User: What is the target, and where does the binder sit?

Advisor: It is subunit F of a bacterial V-type ATP synthase. The site is a largely hydrophobic surface of strands, with neighboring helices and loops.

User: Here is the target: MYKIAAIGDRDTVISFKVLGIDVFSIDNFENEEMSIQKIKSTIDYLASNKYGIIFITEEYAKRAEEVLERYKTEVLPMITLIPNNSGSLNLGMSKIDENIEKAIGTNIF

And the starting minibinder, 64 residues in two helices: MSERERRRIIAEKYIEILAVLEKTYANAREEYEKHPEYREVLKELIEKYEDAMIEARRLIKKYS

This is the structural model for those sequences.
């Protein structure tokens, strides 16, 4: 059974979780090299574990272009960009995203 | 922040997510037509897209 994943910063990708999409939030690390390696290893893991579709934020995709190029000619996984929100403040959205998760989980059941 | 404003922001977030899903759903359907050897896998993924889009529309309506 194939799955769908979303990779990015927590504030951007957490809202995908309630849609049945597996979320892989990658927080900023001490340096850019570590973040690049984490993004690359996450994509390779997902590709090897029956994730047929991978959403990734534009910022993180820029950091991992080499890995994206590796999968560019493959039918699966299909790697798709999540566009950046222009003019938005992600910190304010993170509180709202947490409230969405609570409300939806409670109201659904 | 008021509850009315919170609800509006939630709905707007899922409108943006729905747009992303619709674009990638169209791409997945194109790949389905191009690659008969992947038909069963792509059909399974397309169905998961449809379920996600249905849920996103439900949330938009609920919080509108």
């Amino acid at each position: 059974m194939y799955k769908i994943a979303a990779i990015g910063d927590r504030d951007t990708v957490i809202s995908f979780k309630v849609l049945g999409i597996d979320v892989f939030s990658i927080d900023n690390f001490e340096n850019e090299e570590m973040s690049i390696q984490k993004i690359k290893s996450t994509i390779d893991y997902l590709a090897s574990n029956k994730y047929g579709i991978i959403f990734i934020t534009e910022e993180y995709a820029k950091r991992a272009e080499e890995v994206l190029e590796r999968y560019k000619t493959e039918v699966l996984p299909m790697i798709t960009l999540i566009p950046n929100n222009s003019g938005s403040l992600n910190l304010g959205m993170s509180k709202i995203d947490e409230n969405i998760e609570k409300a939806i989980g409670t109201n659904i059941f | 922040m008021s509850e009315r404003e919170r609800r509006r922001i939630i709905a707007e977030k899922y409108i943006e997510i729905l747009a992303v899903l619709e674009k990638t759903y169209a791409n997945a359907r194109e790949e389905y037509e191009k690659h008969p050897e992947y038909r069963e896998v792509l059909k399974e993924l397309i169905e998961k897209y449809e379920d996600a889009m249905i849920e996103a529309r439900r949330l938009i309506k609920k919080y509108s």

How are its mutants judged?

Advisor: Every structure and every verdict on binding here is computed, not measured. Each mutant is built on the best binder so far, the reference, and compared with it.

User: What does E44->L do?

Advisor: E44, in the binder's second helix, rests against target M1. The mutant ranks lower. It has no reliable pose, so contacts cannot explain the loss.

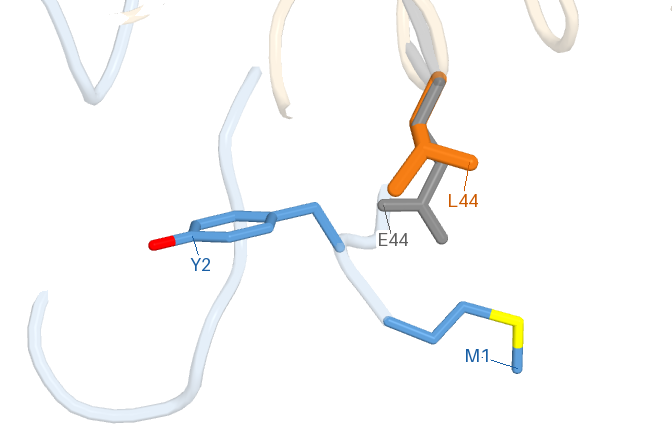
E44->L overlaid on the earlier pose near target M1 and Y2, with the old side chain gray, the new one orange and target residues blue. In every panel, a dashed line is a polar contact in that particular model; the discussion ignores those that don't recur across predictions.

User: And I10->D with A56->L?

Advisor: I10, in the first helix, has no lasting target contact; A56, in the second, meets target L19. Computed binding goes down sharply, leaving the placement uncertain. Leucine may crowd L19, or aspartate may weaken the helix.

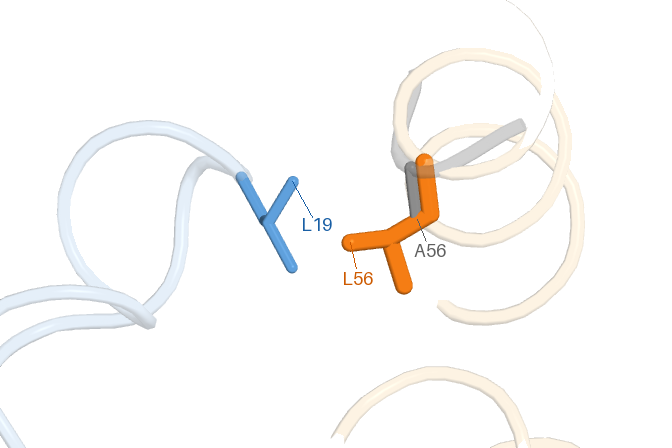
A56->L overlaid on the earlier pose beside target L19.

User: What about Y38->N?

Advisor: Y38, in the binder's connecting loop, covers target V75 and L76. The calculation disfavors this mutant and finds no dependable pose. Small, polar asparagine may cover that hydrophobic pair poorly.

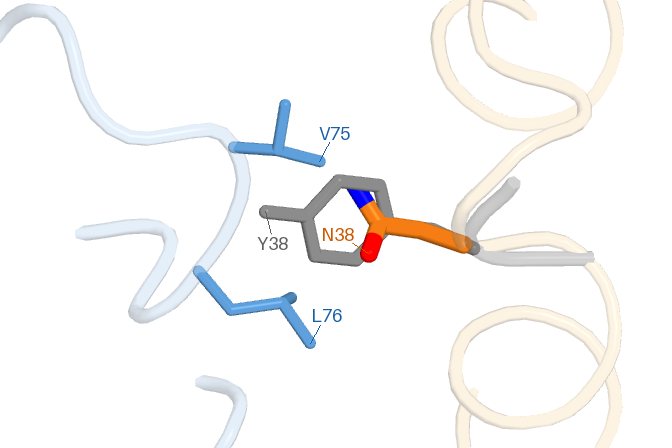
Y38->N overlaid on the earlier pose beside target V75 and L76.

User: E16->K together with E44->W?

Advisor: E16, in the first helix, hydrogen-bonds to target N85, while E44 touches target M1. The pair ranks lower, without a clear pose. A lost hydrogen bond or tryptophan's bulk could be responsible.

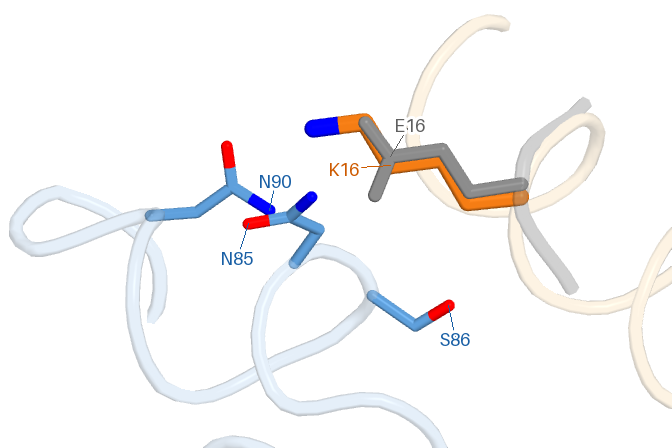
E16->K near target N85, S86 and N90.

User: How does L45->W fare?

Advisor: L45, in the second helix, nestles among target Y2, G52, I53 and L76. The modelled interface deteriorates greatly, and no trustworthy pose emerges. Tryptophan is probably too large for this space.

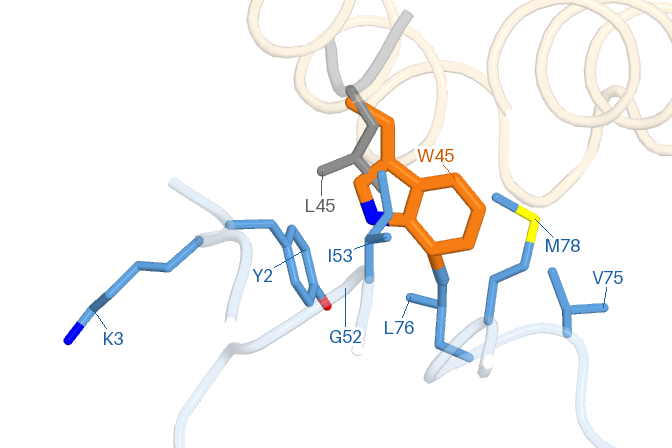
L45->W amid target Y2, G52, I53 and L76.

User: What happens with Y38->L?

Advisor: Replacing the ring that lies on target V75 and L76 leaves computed binding about level. Leucine keeps only the V75 contact, suggesting that an aromatic ring is dispensable. The reference retains tyrosine.

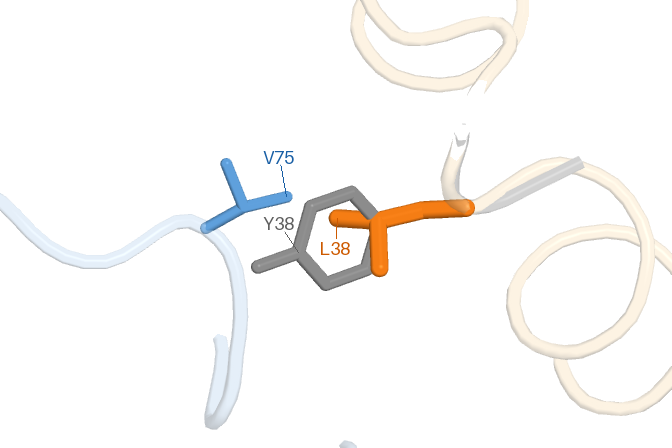
Y38->L beside target V75, with the old binder overlaid on the new pose.

User: And Y38->N plus K48->Q?

Advisor: Y38 covers target V75 and L76, and K48, in the second helix, leans on target M1. This mutant ranks far lower and cannot be placed reliably. The drop exceeds that of Y38->N alone, so glutamine seems to add a cost in this setting.

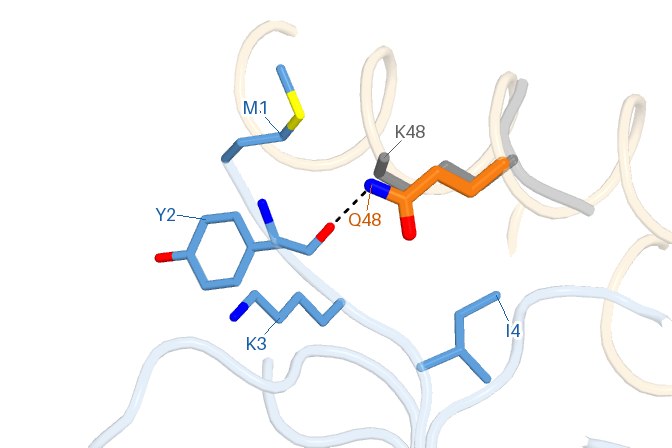
K48->Q near target M1, Y2, K3 and I4.

User: What of M1->V with V20->I?

Advisor: The binder's M1 makes no consistent contact; V20, in the first helix, touches target F55 and P83. The modelled interface improves, and this becomes the reference. The pose shifts, with I20 keeping both partners and V1 still unengaged. Isoleucine's extra carbon plausibly fills space better, though neither mutation is tested alone.

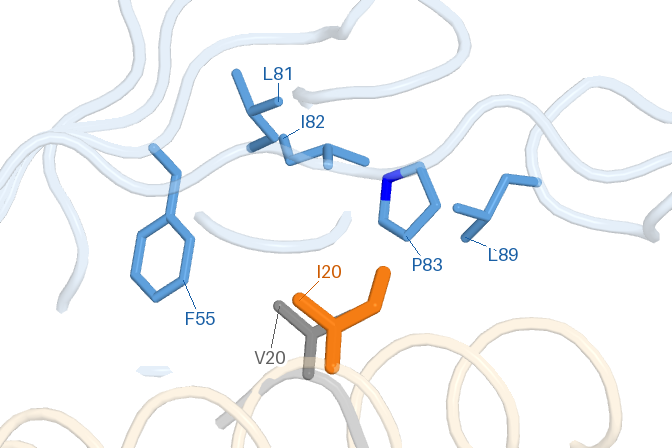
V20->I near target F55, I82 and P83.

User: What does K48->Q do by itself now?

Advisor: In the shifted pose, K48 lies against target I4. Computed binding goes up, and the mutation is kept. Q48 still touches I4 and hydrogen-bonds to the backbone of target Y2, while binder L45 gains target K3. The amide's value apparently depends on the pose or the accompanying residues, given its earlier cost alongside Y38->N.

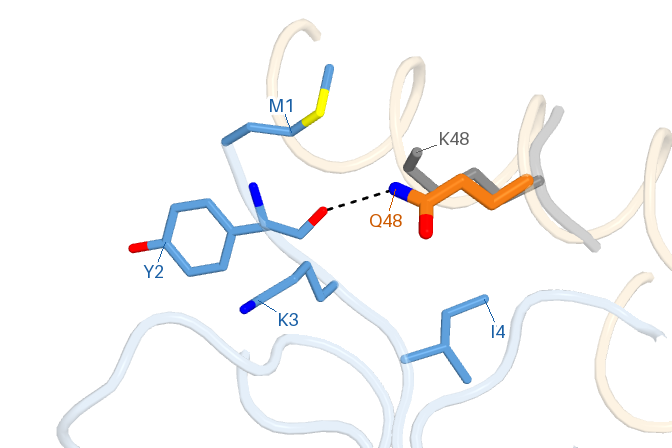
K48->Q beside target M1, Y2, K3 and I4.

User: How about L45->F and L59->K?

Advisor: L45 contacts target Y2, K3, G52 and I53; L59, further along the second helix, grazes target V18 and L19. The calculation strongly disfavors the pair, giving no settled pose. Crowding by the ring or a charge near hydrophobic residues could each contribute.

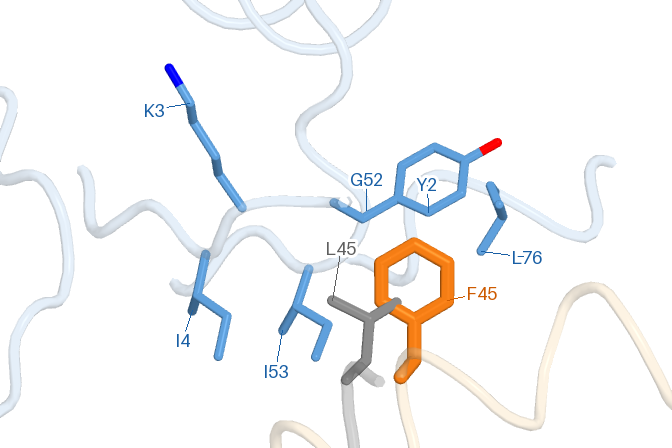
L45->F amid target Y2, K3, G52 and I53.

User: And A56->Q?

Advisor: A56 sits against target L19. The mutant ranks far lower, its placement unresolved. As with leucine earlier, the likely problem is too little room for a larger side chain.

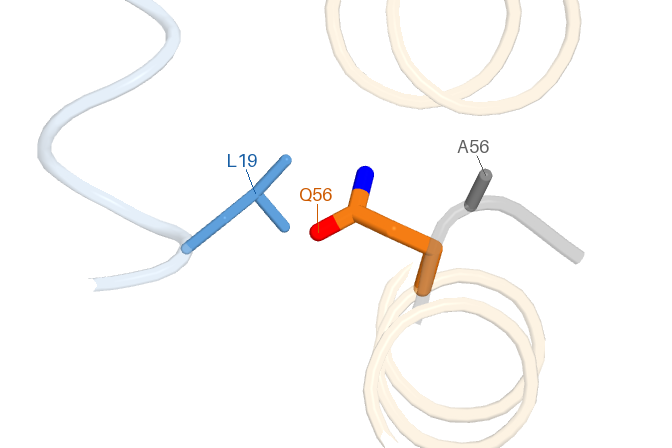
A56->Q beside target L19.

User: What comes of E31->N with V41->A?

Advisor: E31, in the first helix, touches target M78; V41, in the second, touches target Y2 and L76. The calculation favors this mutant, so both mutations enter the reference. N31 only brushes target V75 and M78, and A41 keeps just Y2. Thinner contacts don't explain the gain, though shedding charge or bulk might help.

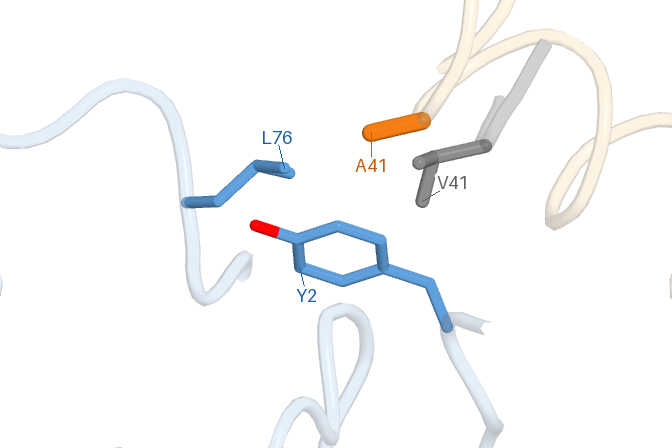
V41->A near target Y2 and L76.

User: What about Y14->F?

Advisor: Y14, in the first helix, hydrogen-bonds to the backbone of target S15 and contacts S15, L19 and I104. The ranking hardly moves, so tyrosine stays. F14 touches target S15, V18, L19 and I100, while binder I9 and L59 pick up target M93 and I104, respectively. New packing may offset the lost hydrogen bond.

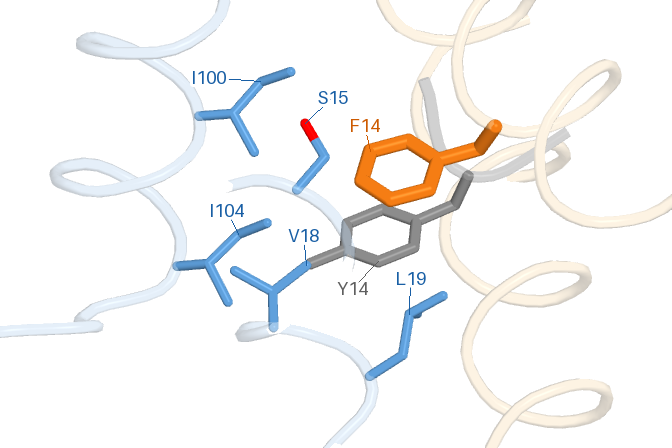
Y14->F among target S15, V18, L19, I100 and I104.

User: And Y49->L?

Advisor: Y49, in the second helix, lies across target strand residues I4, I53 and F55. This mutant ranks higher and becomes the reference. L49 keeps I4 and I53. Elsewhere, binder I20 gains target I82, binder T24 trades target T80 for I53, and binder N31 settles on target V75. The smaller side chain may let the helices seat more snugly.

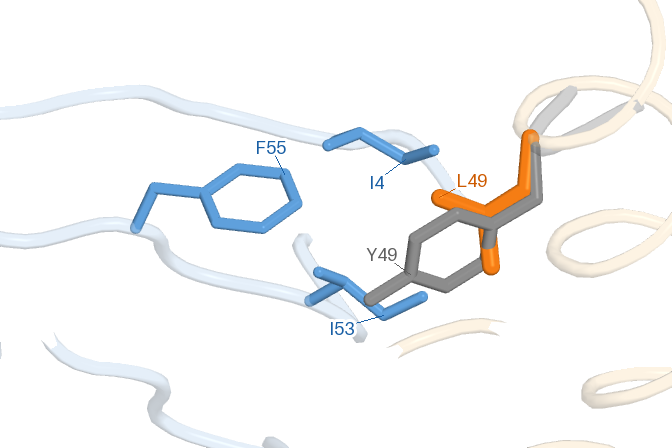
Y49->L near target I4, I53 and F55, with the old binder overlaid on the new pose.

User: How does Y38->E compare?

Advisor: Y38 still covers target V75 and L76. Computed binding is essentially unchanged, and the reference stands. E38 keeps both contacts, and binder L42 gains target L76. Glutamate's longer carbon stem may supply packing that asparagine cannot.

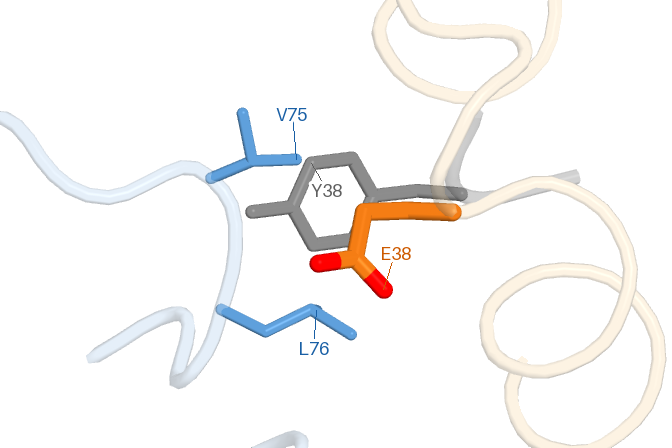
Y38->E beside target V75 and L76.

User: What about E44->D?

Advisor: E44 now touches target M1 and hydrogen-bonds to the backbone of target Y2. The mutant ranks about equally and is not adopted. Aspartate preserves both interactions, so the shorter acid apparently reaches far enough.

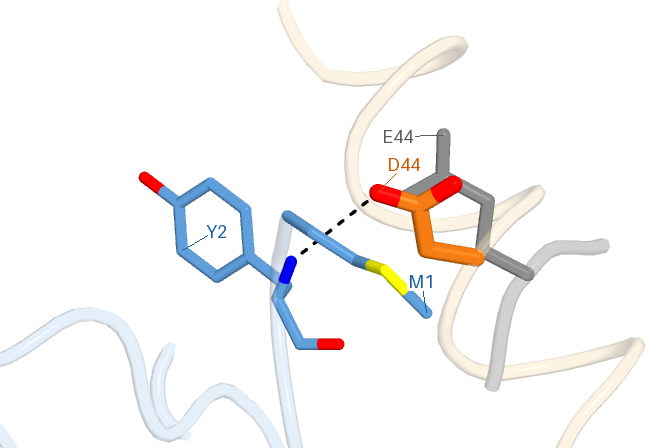
E44->D beside target M1 and Y2.

User: And N31->M with E44->S?

Advisor: N31 meets target V75, while E44 engages target M1 and Y2. The calculation shows no real preference, leaving the reference in place. M31 reaches target V75 and M78, whereas S44 scarcely contacts its two partners. A gain and a loss may cancel.

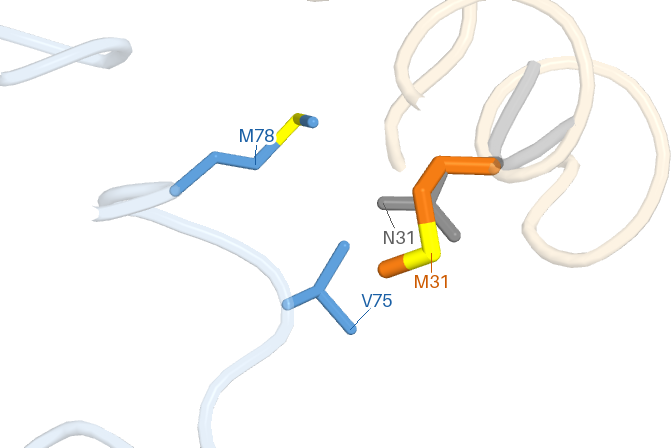
N31->M near target V75 and M78, with the old binder overlaid on the new pose.

User: What do E12->I and L45->F do?

Advisor: E12, in the first helix, has no regular partner; L45 fits among target Y2, K3, G52, I53 and L76. The modelled interface deteriorates, so neither is kept. I12 reaches target I96, F45 adds target I4, and binder R8 forms a salt bridge with target D97, but binder E44 loses target M1. The ring may strain the fit despite the added contacts, though its effect is not isolated.

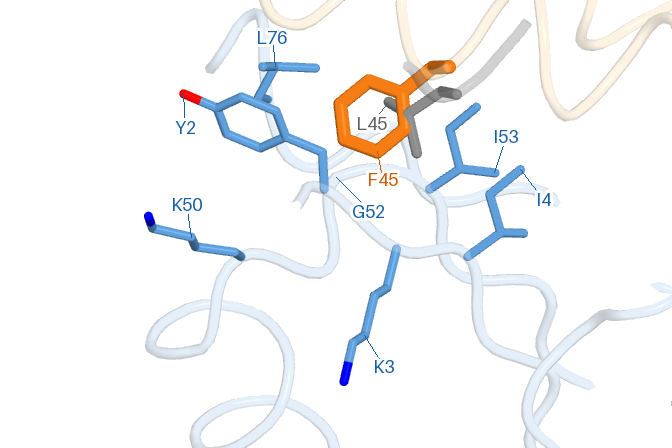
L45->F amid target Y2, K3, I4, G52, I53 and L76.

User: Which design ranks highest overall?

Advisor: The one carrying M1->V, V20->I, E31->N, V41->A, K48->Q and Y49->L, whose predicted binding is far better than the start's: VSERERRRIIAEKYIEILAILEKTYANARENYEKHPEYREALKELIEQLEDAMIEARRLIKKYS

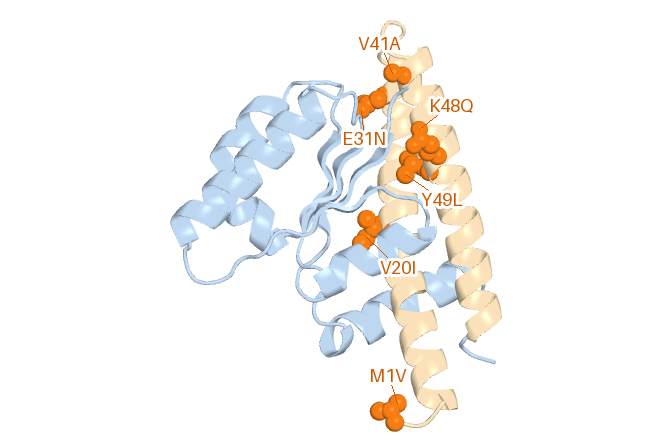
The final complex, with the target pale blue, the binder pale orange and side chains that differ from the start as orange spheres.

User: What does this target want from a binder?

Advisor: The predictions favor medium-sized aliphatic side chains at the center: binder I20 against target F55, I82 and P83, and binder L45 and L49 around target I53. Alongside them, binder Y14 and I17 cover target S15 and its neighbors, with phenylalanine equally acceptable at 14. In the final pose, glutamine is favored at binder position 48 and either acid serves at 44, both hydrogen-bonding to the backbone of target Y2.

Alanine is preferred at binder position 56, facing target L19, while N31 and A41 are favored as a pair. Binder position 38 accepts tyrosine, leucine or glutamate against target V75. The predictions argue against asparagine there, larger residues at 56, leucine at 44 and aromatic rings at 45, most clearly tryptophan.